# Antibody changes against a PilZ domain-containing protein

Target, a PilZ domain-containing protein: MDDELRRARVPQGAQASFADVRVGVMRIGVGAGRALAQIAVRSPRGEDVLRVDLGDAIDLHGAGMLHVDDVEGEPGTSAGVVTFTFHPA

Starting antibody Fv, numbered sequentially along each chain: VH: EVQLVQSGAEVKKPGESLKISCKGSGYSFNWLWTGWVRQMPGKGLEWMGIIKAGYGLIRYSPSFQGQVTISADKSITTAYLQWSSLKASDTAMYYCARKDIIKSGGALDLWGQGTLVTVSS VL: DIVMTQTPLSSPVTLGQPASISCRSSQSVLDPFGKDELSWLQQRPGQPPRLLIYEASNRFSGVPDRFSGSGAGTDFTLKISRVEAEDVGVYYCMQTYYRPSTFGGGTKVEIK

All structures and binding outcomes here are computed predictions, not experimental observations.

## Design 1

Changing heavy-chain isoleucine 101 to aspartate makes the modelled interaction weaker. This CDR-H3 isoleucine rests against target Asp56, whereas aspartate only grazes target Arg51. The antibody shifts: heavy-chain Trp31 leaves target Met65 and His87, heavy-chain Trp33 loses its hydrogen bond to target Gly55, and new contacts form at target Asp48. Repulsion from target Asp56 is a plausible cause. The starting antibody remains the working design.

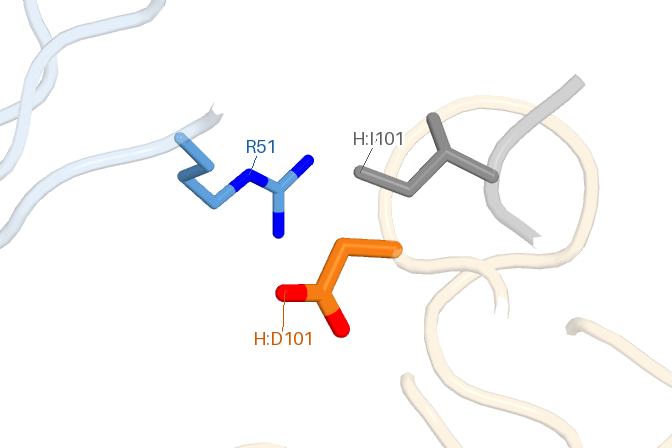
Heavy-chain isoleucine 101 to aspartate near target Arg51, with the old antibody overlaid on the new pose (old side chain gray, new orange, target blue). Only one of the repeated predictions is pictured each time, with dashes for its possible hydrogen bonds; the text counts only contacts that most of the models share.

## Design 2

With light-chain phenylalanine 33 changed to glutamine, predicted affinity falls sharply. The CDR-L1 ring covers target Arg27, Ile28, Gly29, Leu36, Ala37, Gln38 and Arg51, and without it no reliable binding orientation emerges. A flexible, polar amide probably cannot replace a broad, flat surface against these strands. Phenylalanine stays.

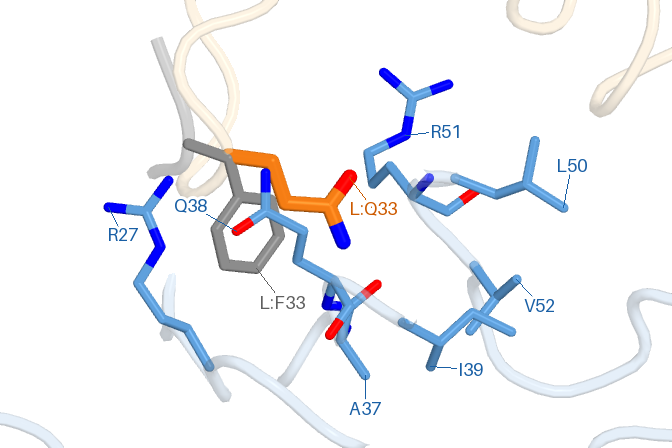
Light-chain phenylalanine 33 to glutamine, overlaid on the earlier pose, with target residues including Arg27, Gln38 and Arg51.

## Design 3

Two light-chain changes, phenylalanine 33 to leucine and tyrosine 97 to glutamate, together rank far worse. In the working design, the CDR-L3 tyrosine lies against target Gly31 and Ala32 and makes a backbone hydrogen bond to target Arg34. With both rings gone, the antibody cannot be placed with confidence. Lost aromatic packing may explain this, but neither change can be blamed alone. Both are dropped.

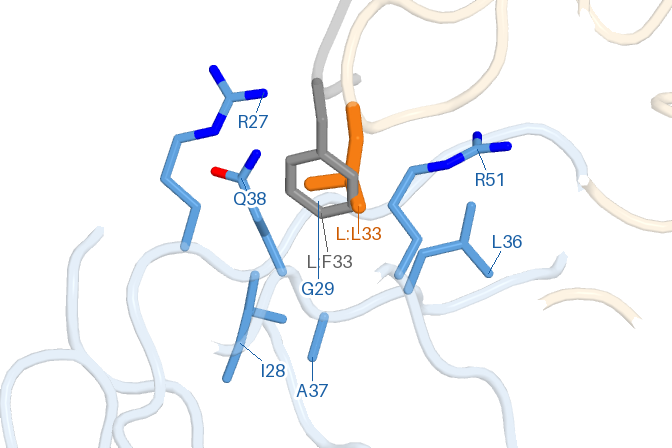
Light-chain phenylalanine 33 to leucine, with target residues including Arg27, Leu36 and Arg51.

## Design 4

Changing light-chain glutamate 37 to glutamine is expected to enhance affinity. This CDR-L1 residue stays against target Arg51, trading a salt bridge for a hydrogen bond. Light-chain Asp31 already pairs with that arginine, so a second carboxylate may cost more to strip of water than it returns in attraction. Glutamine enters the working design.

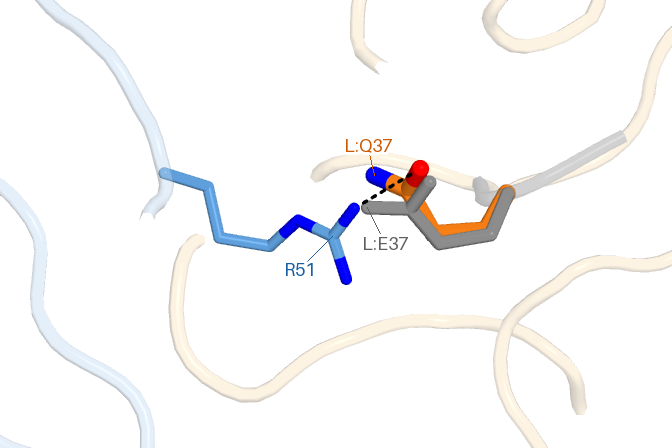
Light-chain glutamate 37 to glutamine beside target Arg51.

## Design 5

Heavy-chain glycine 54 to phenylalanine comes with heavy-chain isoleucine 102 to arginine, and predicted affinity rises. In CDR-H2, phenylalanine reaches target His87, where glycine had no lasting contact. In CDR-H3, isoleucine touched target Leu50, Ile58 and Asp59. Arginine keeps the leucine contact, forms a salt bridge with target Asp48 and hydrogen-bonds to the backbone of target Asp59.

These gains apparently outweigh the losses: heavy-chain Trp31 and Lys52 release target His67, and heavy-chain Trp33 loses its bond to target Gly55. Either change could be responsible, and both are carried forward.

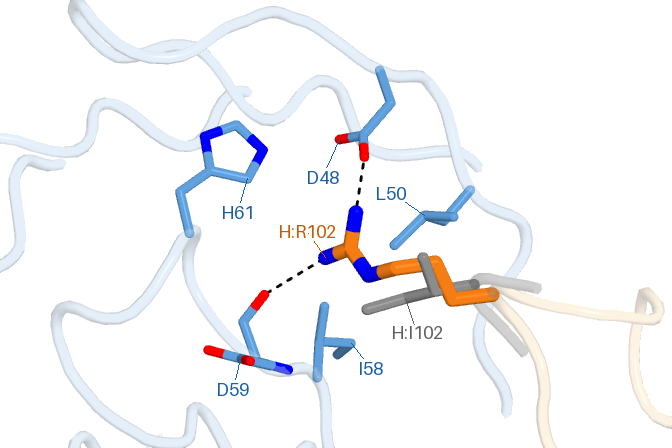
Heavy-chain isoleucine 102 to arginine, with target residues including Asp48, Leu50 and Asp59.

## Design 6

Changing heavy-chain lysine 99 to glutamate and heavy-chain arginine 102 to serine makes the modelled interaction much weaker. No dependable pose is found. Serine is probably too short to reach target Asp48 as arginine does. The lysine has no consistent target contact, though reversing its charge could disturb CDR-H3. These effects cannot be separated, and neither change is kept.

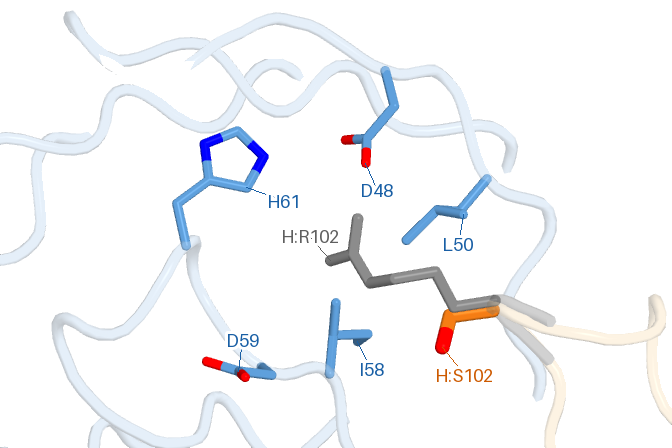
Heavy-chain arginine 102 to serine, overlaid on the earlier pose, with target residues including Asp48, Leu50 and Asp59.

## Design 7

Heavy-chain lysine 52 to glutamine ranks better than the working design. The CDR-H2 residue keeps its hydrogen bond to the backbone of target Gly55 and regains one to target His67. Heavy-chain Trp31 returns to that histidine, and heavy-chain Trp33 again bonds to that glycine. A shorter, neutral side chain that both donates and accepts hydrogen bonds seems to fit these neighbours better. The change is adopted.

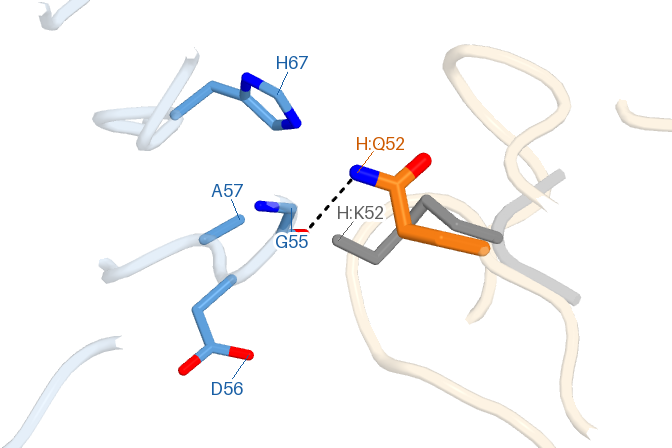
Heavy-chain lysine 52 to glutamine, with target Gly55, Asp56, Ala57 and His67.

## Design 8

Predicted affinity holds roughly steady when light-chain aspartate 31 changes to glutamate. The salt bridge from CDR-L1 to target Arg51 gives way to simple packing, suggesting that this exact pairing is dispensable when an acid remains nearby. The working design keeps aspartate.

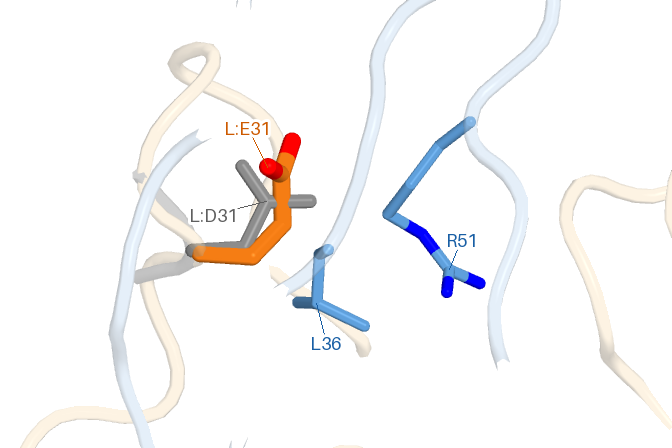
Light-chain aspartate 31 to glutamate near target Leu36 and Arg51.

## Design 9

Light-chain phenylalanine 33 to leucine, combined with light-chain tyrosine 97 to arginine, is inferior by the score. Leucine keeps much of the ring's footprint and adds a backbone hydrogen bond to target Arg27, but misses target Ile28 and Gly29. Arginine retains the backbone bond to target Arg34, yet brings positive charge beside it and abandons target Gly31 and Ala32.

Nearby, light-chain Asp31 and Pro32 gain packing, while light-chain Gln37 stops packing against target Arg51. Reduced coverage and charge repulsion may both contribute. The pair is set aside.

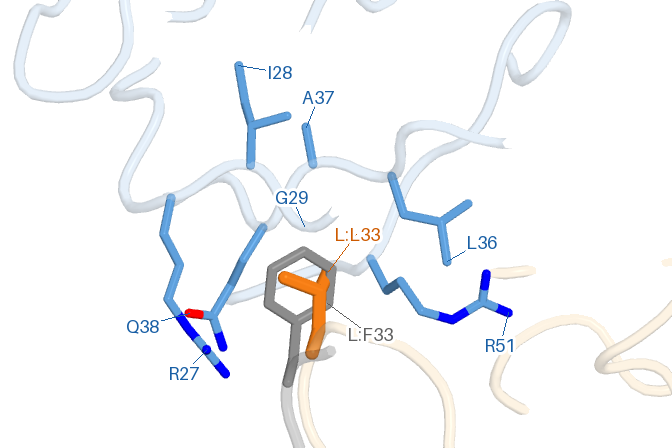
Light-chain phenylalanine 33 to leucine, with target residues including Arg27, Ile28 and Gly29.

## Design 10

Light-chain proline 32 to threonine ranks about level with the working design. Either residue sits against target Gly29, so this CDR-L1 contact seems not to need proline's rigidity. Proline remains.

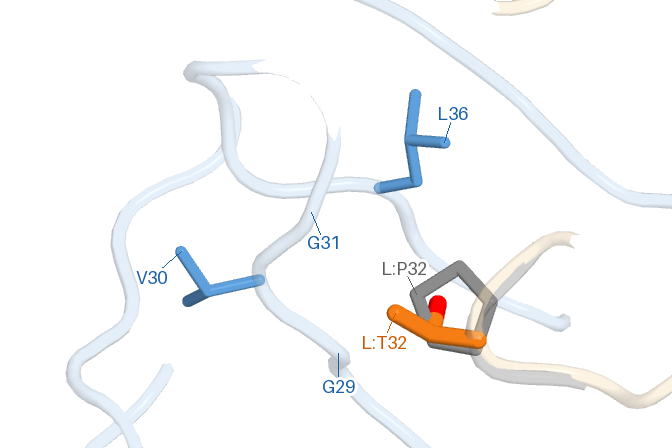
Light-chain proline 32 to threonine, with target Gly29, Val30, Gly31 and Leu36.

## Design 11

Changing light-chain arginine 99 to glycine leaves the modelled interaction much the same. CDR-L3 gives up a salt bridge with target Asp53 and packing against target Arg34, but also sheds a like charge beside that arginine. Light-chain Pro32 picks up target Val30. The losses and gains may cancel, and the change is not retained.

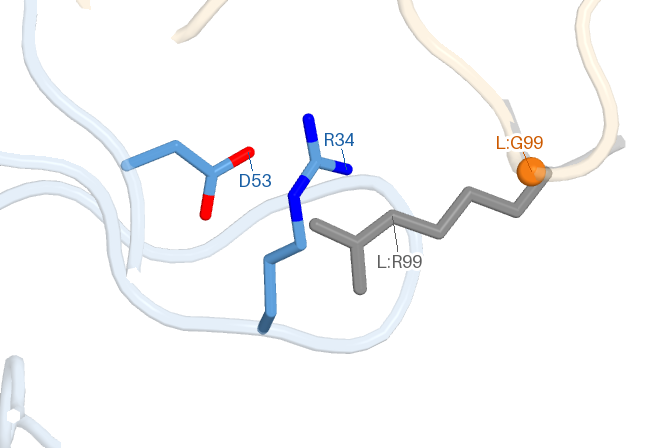
Light-chain arginine 99 to glycine near target Arg34 and Asp53.

## Design 12

Light-chain glutamine 37 to leucine is expected to have little effect on affinity. Leucine still leans on target Arg51, without the hydrogen bond. This suggests that the gain in design 4 owes more to removing the charge than to forming that bond. Glutamine stays.

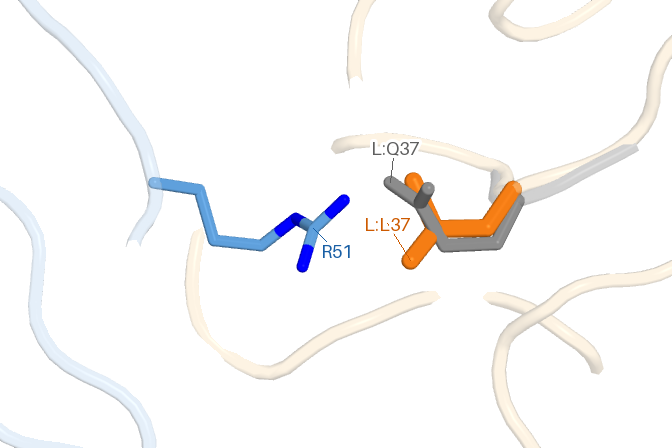
Light-chain glutamine 37 to leucine beside target Arg51.

## Design 13

With light-chain threonine 96 changed to tyrosine, the design is comparable by the score. The CDR-L3 threonine only brushes target Arg34, and the larger ring finds no stable partner on the target. Light-chain Pro32 adds contact with target Val30, to no evident benefit. The working design is unchanged.

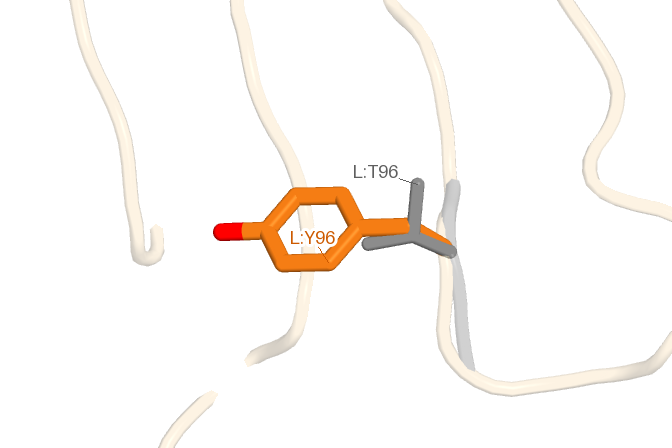
Light-chain threonine 96 to tyrosine, with no target residue close enough to draw.

## Design 14

Light-chain proline 32 to leucine and light-chain tyrosine 97 to glycine are together expected to reduce affinity. Leucine extends the contact with target Gly29 to target Val30, Gly31 and Leu36. Glycine preserves the backbone bond to target Arg34 but loses the ring's packing against target Gly31 and Ala32. The missing ring is a plausible cause, although leucine's effect is not isolated. Both changes are discarded.

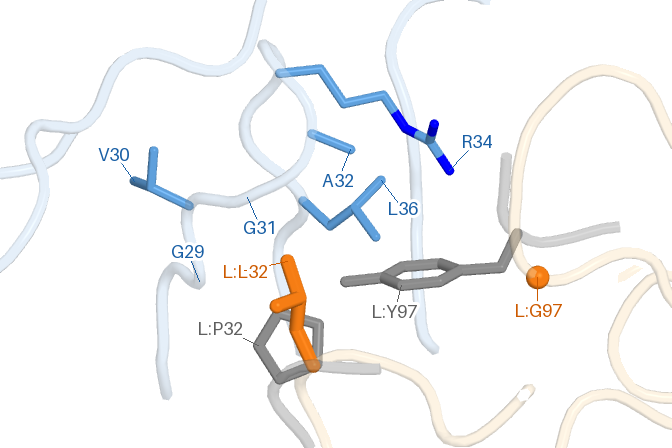
Light-chain proline 32 to leucine and tyrosine 97 to glycine, with target residues including Gly29, Gly31, Ala32 and Arg34.

## Design 15

Changing light-chain lysine 35 to serine hardly moves predicted affinity. A marginal CDR-L1 contact with target Arg51 disappears, and light-chain Pro32 gains target Val30. The position appears peripheral, and lysine is kept.

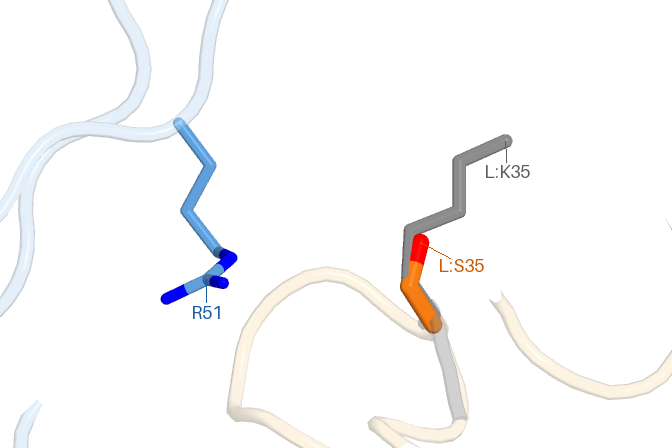
Light-chain lysine 35 to serine near target Arg51.

## Design 16

Light-chain tyrosine 98 to phenylalanine, paired with light-chain arginine 99 to lysine, ranks about the same. Phenylalanine covers target Ala32 as tyrosine does, and lysine reproduces both the salt bridge to target Asp53 and the like-charge contact with target Arg34. Light-chain Tyr97 also reaches target Leu36. The conserved chemistry probably explains the tie, and neither change is adopted.

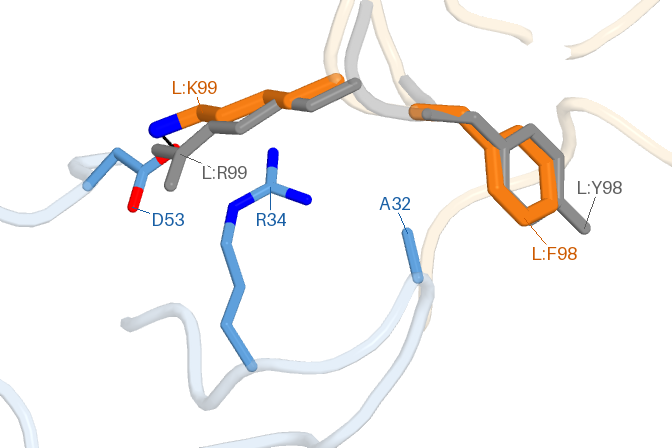
Light-chain tyrosine 98 to phenylalanine and arginine 99 to lysine, with target Ala32, Arg34 and Asp53.

## The resulting antibody

Design 7 is the best overall and ranks far better than the start. It carries light-chain glutamate 37 to glutamine and three heavy-chain changes: lysine 52 to glutamine, glycine 54 to phenylalanine and isoleucine 102 to arginine. Its interface is confidently predicted.

Final sequence: VH: EVQLVQSGAEVKKPGESLKISCKGSGYSFNWLWTGWVRQMPGKGLEWMGIIQAFYGLIRYSPSFQGQVTISADKSITTAYLQWSSLKASDTAMYYCARKDIRKSGGALDLWGQGTLVTVSS VL: DIVMTQTPLSSPVTLGQPASISCRSSQSVLDPFGKDQLSWLQQRPGQPPRLLIYEASNRFSGVPDRFSGSGAGTDFTLKISRVEAEDVGVYYCMQTYYRPSTFGGGTKVEIK

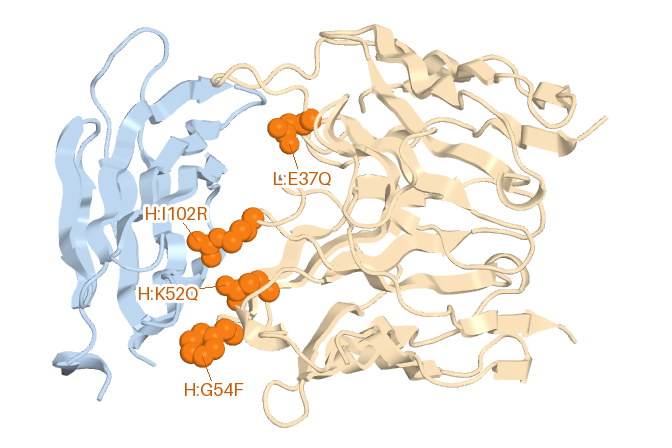
The whole final complex, with the target pale blue, the antibody pale orange and side chains that differ from the start as orange spheres.

## What the predictions favor

On the light chain, the predictions favor aromatic rings: Phe33 across the strands around target Gly29 and Leu36, and Tyr97 against target Gly31 and Ala32, though the tyrosine is only tested in paired changes. Beside target Arg51, they prefer a neutral residue at light-chain position 37, with either acid at position 31. Light-chain positions 32, 35, 96, 98 and 99 each tolerate at least one substitution without predicted gain.

On the heavy chain, they favor glutamine at 52, bridging target Gly55 and His67 amid the antibody's Trp31, Trp33 and Tyr55. They also favor isoleucine at heavy-chain position 101, and the combination of a ring at 54 against target His87 with a long, positive side chain at 102 reaching target Asp48.

They argue against stripping the rings from light-chain positions 33 and 97, placing an acid at heavy-chain position 101 or light-chain position 37, and replacing the positive charges at heavy-chain positions 99 and 102 together with glutamate and serine.